Scientist: The target is a thioesterase from Gammaproteobacteria, with this sequence: MRITAADAGEETLTIVMPLKPEFERQAGTGQFHGGPIAALIDTAGCFALIMLQGHGVPTVNFRTDYLRPAVNTSLTAIAKVRRVGRLVGVVDVDVFDDDTRLVAVGRGTFGSQGD

The starting design is a 76-residue minibinder: SLSMAELAAAFNLRRAGRIAAEFDSRRELRRFRRRVDRIMAESRRRGLSFEETQDRLERAFDDFLRAVAEARRRRQ

A model of the two together, with the target as the first chain:
């Protein structure tokens, strides 16, 4: 998992997560389990806010919607900050496969005071 | 705001901290933190690209994972 783009002006962050055996739903299937995808969304949302604020932030909650199977692909998460409020920040995350198909979406709410 | 290189360092430190807590790997984590500090200092001093800095951080993280796995096997 690595950061490939960060743009404070656009308030966006991009993370790429390669497929690894421990992320597979069943060994040898090449299909991502839902857990790793949810972790990618939480991480991308969290670090989009850390980029803007310069400190760690706790997750309050996040929602993940799985739209398509992710098979034999890396995943690209694009986080977009919607708001940084006094108490909480909200970030939207889109997750794409290598063919730019949208495989998952999520929204996270994070504490903006720090952790 | 943080630079991309500082953000990548924070990213890998947070990942390593979670693993160290799960596998009681405080020694390996301290060694990894010192290595991250050296990478960041060298990156600033030499003007390394973000890609070069992130590659060094990723290699350091992979070495941390191997050290955790090795330490765990020695306890068994």
């Amino acid at each position: 998992m690595r950061i490939t783009a960060a743009d404070a002006g656009e308030e966006t962050l991009t993370i790429v997560m390669p497929l690894k055996p421990e992320f597979e739903r069943q060994a040898g299937t090449g299909q991502f389990h839902g857990g790793p995808i949810a972790a990618l969304i939480d991480t991308a949302g969290c670090f989009a806010l850390i980029m803007l604020q310069g400190h760690g932030v706790p997750t309050v909650n996040f929602r993940t919607d799985y739209l398509r199977p992710a098979v034999n692909t890396s995943l690209t998460a694009i986080a977009k900050v919607r708001r940084v409020g006094r108490l909480v920040g909200v970030v939207d995350v889109d997750v794409f496969d290598d063919d730019t198909r949208l495989v998952a979406v999520g929204r996270g709410t994070f504490g903006s005071q720090g952790d | 705001s943080l630079s991309m290189a500082e953000l990548a360092a924070a990213f890998n430190l947070r990942r390593a901290g979670r693993i160290a807590a799960e596998f009681d790997s405080r020694r390996e984590l301290r060694r990894f933190r010192r290595r991250v500090d050296r990478i960041m200092a060298e990156s600033r001093r030499r003007g390394l690209s973000f890609e070069e800095t992130q590659d060094r951080l990723e290699r350091a993280f992979d070495d941390f994972l191997r050290a955790v796995a090795e330490a765990r096997r020695r306890r068994q």

How does it sit on the target?

Colleague: All structures and outcomes here are computed predictions, with nothing measured in a lab. The binder's first helix lays L7 and F11 on a hydrophobic patch around target I3 and F47, while its R14 pairs with target D115. Binder L2 and M4 rest against target G54 and A5/A6, respectively. From the binder's third helix, Q54, D55 and E58 gather around target R2.

Scientist: That design is our baseline. What does L7M do in the first round?

Colleague: The modelled interaction gets weaker. Leucine nestles among target I3, F47, I50 and M51, whereas the methionine variant cannot be placed reliably. Both side chains are hydrophobic, so leucine's branched shape may matter.

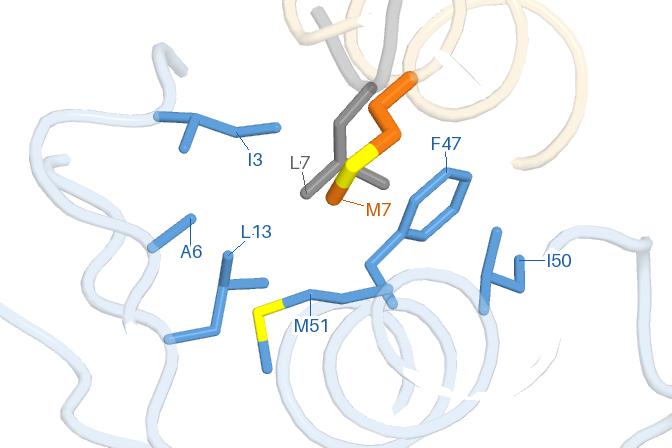
Binder L7M beside target I3, F47, I50 and M51, with the old side chain gray, the new one orange and target residues blue. Each close-up shows one of several predicted models, with close polar atoms joined by dashes; the description keeps to bonds found in a majority of the models.

Scientist: And reversing a charge on that helix with R14E?

Colleague: Predicted binding is about the same, so the baseline stays. Glutamate keeps the contact with target F47 but loses the salt bridge to target D115, and binder L7 slips off target I50. That bridge appears dispensable.

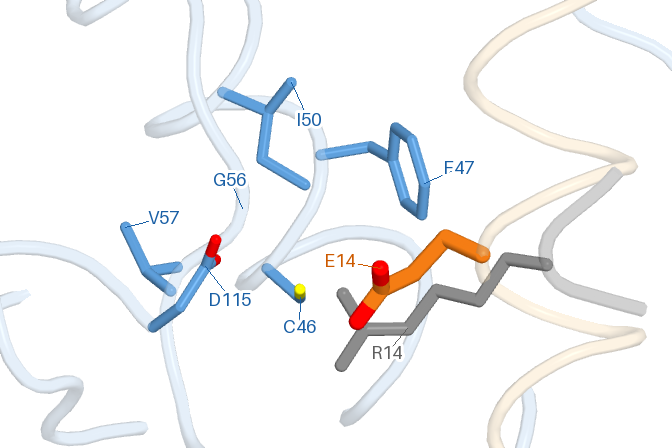
Binder R14E near target F47, I50 and D115.

Scientist: What about a smaller side chain with L7A?

Colleague: It makes a poorer predicted binder, with an uncertain pose. Alanine's methyl group probably cannot fill the space leucine occupies between target I3 and the helix bearing F47. Taken with methionine, this suggests that both size and shape count.

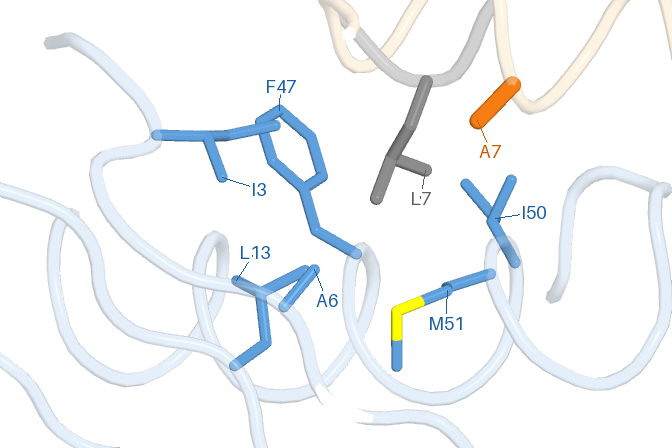
Binder L7A among target I3, L13, F47 and M51.

Scientist: On the third helix, how does Q54L fare?

Colleague: It weakens the modelled interaction. Glutamine lies against target R2 and hydrogen-bonds to the backbone of target I3. Leucine's side chain cannot make that bond, which may contribute, but there is no dependable pose to confirm it.

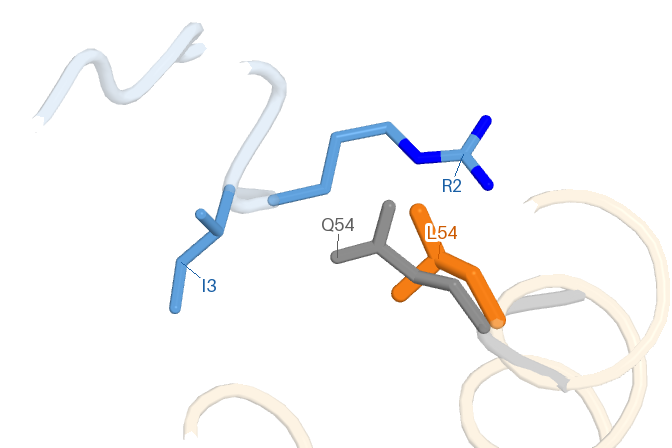
Binder Q54L, laid onto the earlier design's pose, beside target R2 and I3.

Scientist: And Q54R?

Colleague: Predicted binding falls here too, and the binder's placement is unclear. Arginine can donate hydrogen bonds, but it would bring a positive charge close to target R2, so repulsion is a plausible cost.

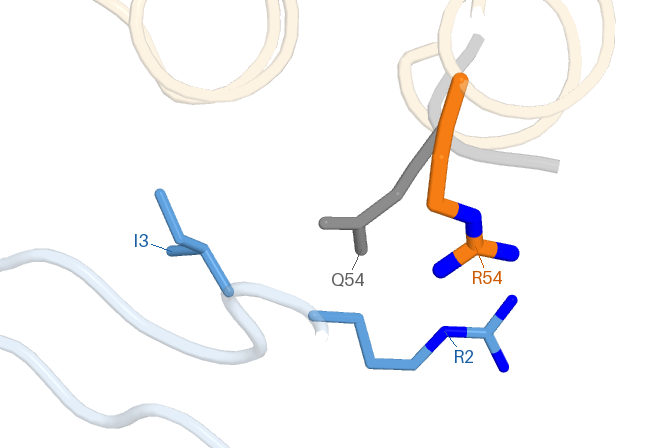
Binder Q54R next to target R2 and I3.

Scientist: Back on the first helix, what comes of R14Q?

Colleague: The modelled interaction holds level. Glutamine still leans on target F47 without the D115 salt bridge, and binder Q54 gains packing against target I3. Positive, negative and neutral residues fare alike at position 14, suggesting its charge matters little.

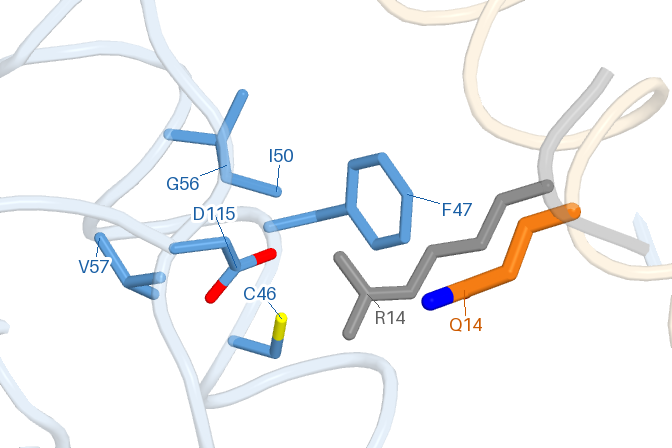
Binder R14Q with target F47, I50 and D115.

Scientist: What does a large aromatic do, in Q54W?

Colleague: Predicted binding is essentially unchanged, and glutamine stays. Tryptophan keeps contact with target R2 but drops the backbone hydrogen bond. Binder M4 picks up target I3 and T4, while binder F11 loses target I15. So that bond is not essential, and packing may compensate in a way it doesn't with leucine or arginine.

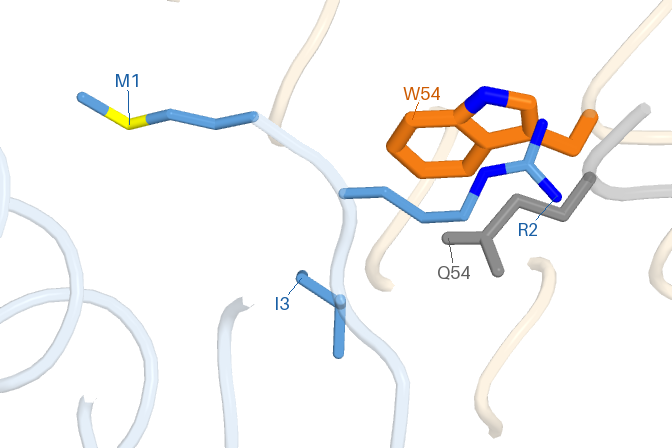
Binder Q54W beside target M1, R2 and I3.

Scientist: How about A10M, on the first helix?

Colleague: It is neither a better nor a poorer predicted binder. Alanine only grazes target F47. Methionine could reach further, but its pose is too uncertain to tell whether it does.

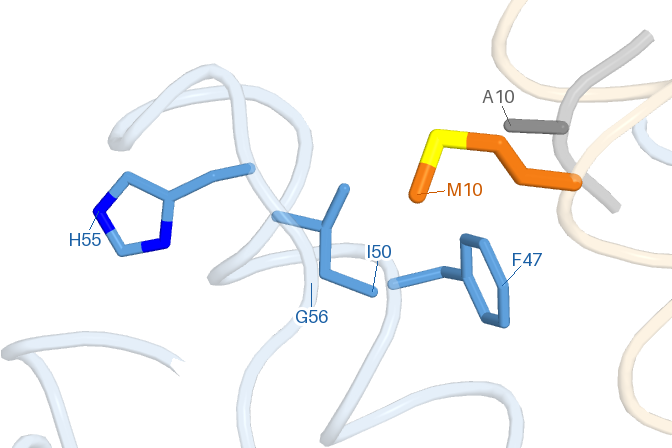
Binder A10M near target F47, I50, H55 and G56.

Scientist: And S1G, in the binder's opening loop?

Colleague: There is no real shift in the modelled interaction. Serine brushes target A8 and M51, and glycine brushes only M51. Such a peripheral side chain seems to contribute little.

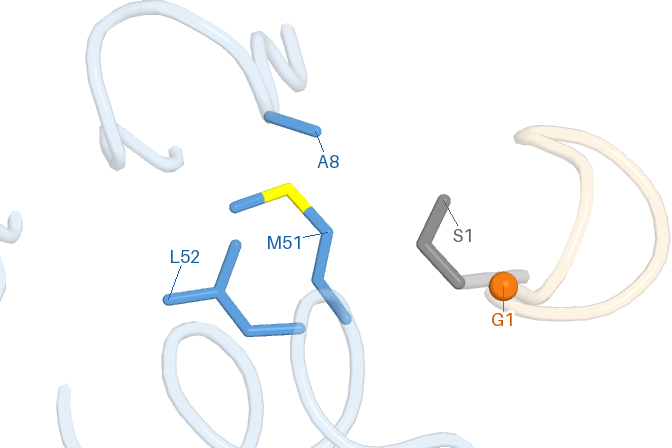
Binder S1G near target A8, M51 and L52.

Scientist: The next round combines L2F, A8I, F11Y and R14K. What happens?

Colleague: The result is a poorer predicted binder without a trustworthy pose. Binder L2 meets target G54, A8 skims target I3, and F11 and R14 both touch target F47. Added bulk could crowd this face, or tyrosine's hydroxyl could be buried without a partner, but no single change can be blamed.

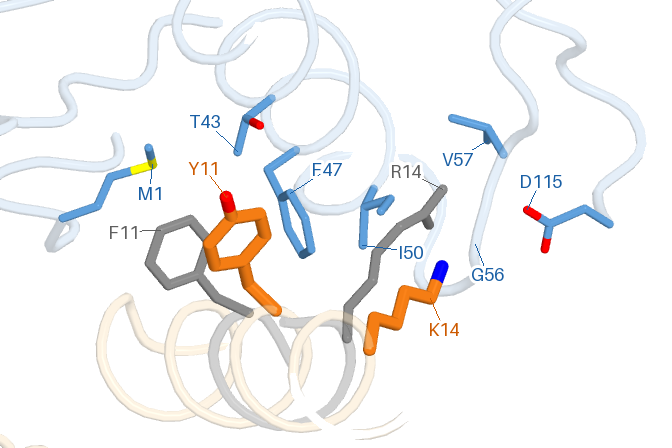
Binder F11Y and R14K, laid onto the earlier design's pose, near target M1, T43, F47 and D115.

Scientist: What about F11T alone?

Colleague: The modelled interaction gets weaker. Phenylalanine spans target M1, I3, I15, T43 and F47, while the threonine variant has no settled placement. A short, partly polar side chain probably covers this mostly oily surface poorly.

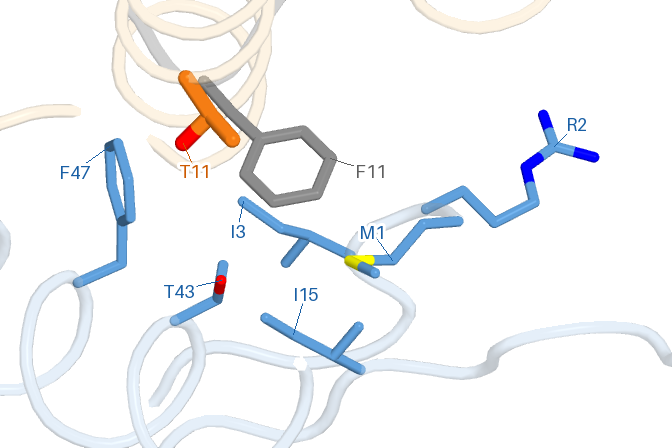
Binder F11T, laid onto the earlier design's pose, among target M1, I3, I15, T43 and F47.

Scientist: And A8F, a helical turn away?

Colleague: That lowers predicted binding. Alanine sits just within reach of target I3, and a phenyl ring may not fit there, though the variant's pose is too doubtful to show a clash.

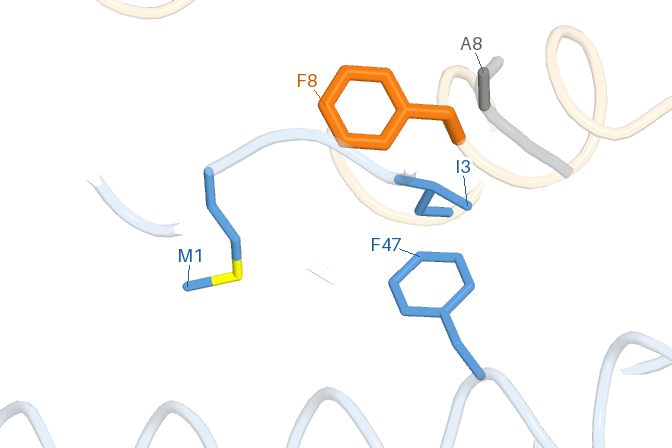
Binder A8F beside target M1, I3 and F47.

Scientist: What does D55E do on the third helix?

Colleague: Predicted binding stays about where it is, so the starting design remains the baseline. Aspartate's salt bridge to target R2 disappears, and the longer glutamate finds no lasting partner. Binder M4 gains contact with target T4, which might offset the loss.

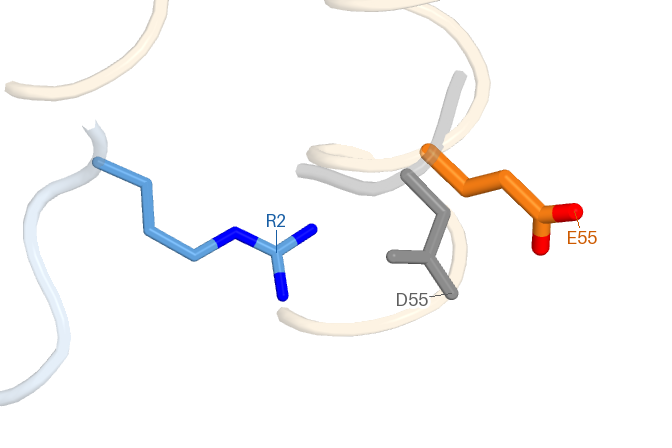
Binder D55E with target R2.

Scientist: How does F11L turn out?

Colleague: The modelled interaction gets stronger, and this becomes the baseline. Leucine keeps target M1, I3 and F47 while giving up I15 and T43. Binder A10 now settles against target F47, and binder R14 forms a salt bridge with target D42. Leucine may let the helix seat more closely than phenylalanine does, while supplying hydrophobic bulk that threonine lacks.

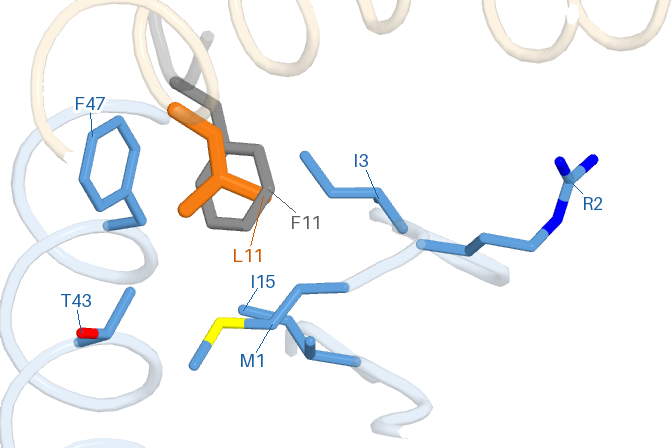
Binder F11L among target M1, I3, I15, T43 and F47.

Scientist: With L11 in place, what about E58N on the third helix?

Colleague: It gives a better predicted binder and is carried forward. Glutamate lies against target R2 and forms a salt bridge with it, whereas asparagine hydrogen-bonds to the backbone of target M1. Exposed salt bridges often yield little because water competes for the charges, so a short neutral amide may suit this spot better.

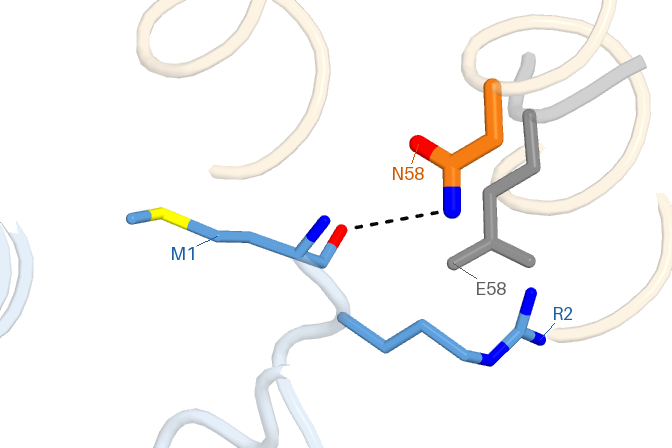
Binder E58N beside target M1 and R2.

Scientist: Next come R14F, R15Q, Q54N and L65E together. How does that round go?

Colleague: The modelled interaction strengthens, and all four enter the baseline. On the first helix, F14 keeps arginine's contact with target F47, now between aromatic side chains. Q15 still lies against target M1 and adds a hydrogen bond to its backbone. On the third helix, N54 loses glutamine's hold on target R2 and the I3 backbone, and only skims I3. E65 forms a salt bridge with target K20, where leucine has no regular partner.

Elsewhere, binder L7 gains contact with target I3 and L13 relative to the previous baseline, and binder L11 with target R2. Binder A10, F50 and D55 lose their links to target F47, I3 and R2, respectively. The new polar contacts may help, but no change is tested alone, so the credit belongs to the set.

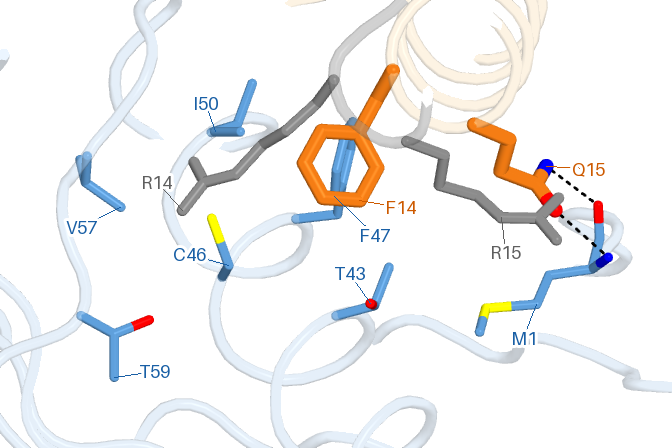
Binder R14F and R15Q near target M1, T43, F47 and I50.

Scientist: And D37R, on the second helix?

Colleague: It makes no appreciable difference to predicted binding and is not kept. Neither residue has a lasting contact with the target, which probably explains why the charge reversal is tolerated.

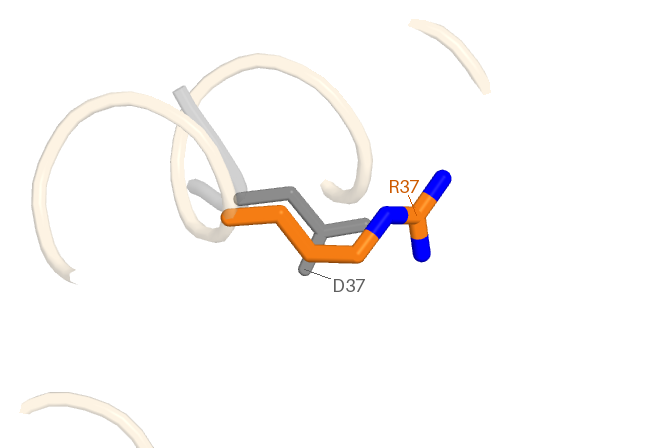
Binder D37R, with no target residue close enough to be drawn.

Scientist: What about M4A, near the start of the first helix?

Colleague: That is a better predicted binder, and it becomes the baseline. Methionine rests on target A5 and A6, while alanine only just reaches A6. These contacts do not explain the gain, though removing a long, flexible side chain might let its neighbours settle.

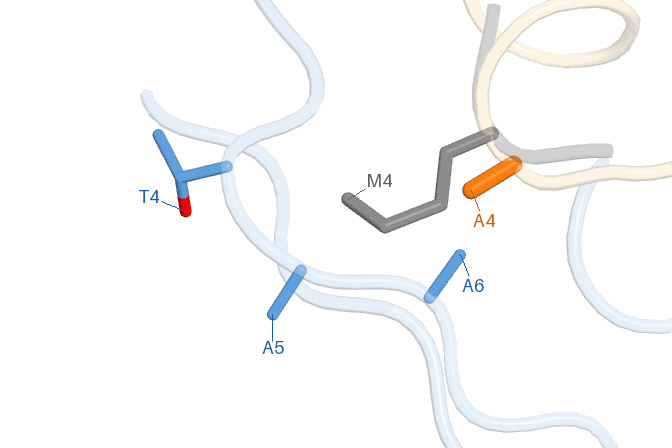
Binder M4A beside target T4, A5 and A6.

Scientist: Which design comes out best overall?

Colleague: The one carrying M4A, F11L, R14F, R15Q, Q54N, E58N and L65E. It is a far better predicted binder than the start, and its interface is modelled with confidence. Its sequence is: SLSAAELAAALNLFQAGRIAAEFDSRRELRRFRRRVDRIMAESRRRGLSFEETNDRLNRAFDDFERAVAEARRRRQ

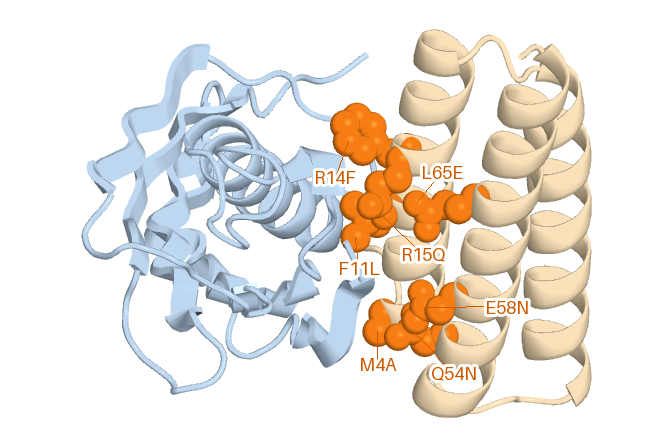
The whole final complex, with the target pale blue, the binder pale orange and side chains that differ from the start as orange spheres.

Scientist: So what does this target want from a binder?

Colleague: The predictions favor a snug hydrophobic centre on the binder's first helix. Leucine at 7 covers target I3, L13, F47, I50 and M51, and leucine at 11 covers target M1, R2, I3 and F47. Position 14 accepts varied side chains that reach target F47. Around them, binder F50 meets target I3 and T4 in the final model, binder S1 meets target L52, and binder L2 touches target G54 and makes a backbone hydrogen bond with M51.

They also favor a polar rim of amides and acids. In the final model, binder Q15 and N54 hydrogen-bond to the backbones of target M1 and I3, respectively, while binder N58 now lies against target R2. Binder D62 and E65 pair with target R2 and K20. Individual salt bridges can be expendable, as at binder positions 14, 55 and 58.

On the binder, the predictions favor keeping positions 4 and 8 small, and avoiding methionine or alanine at 7, threonine at 11, and leucine or arginine at 54.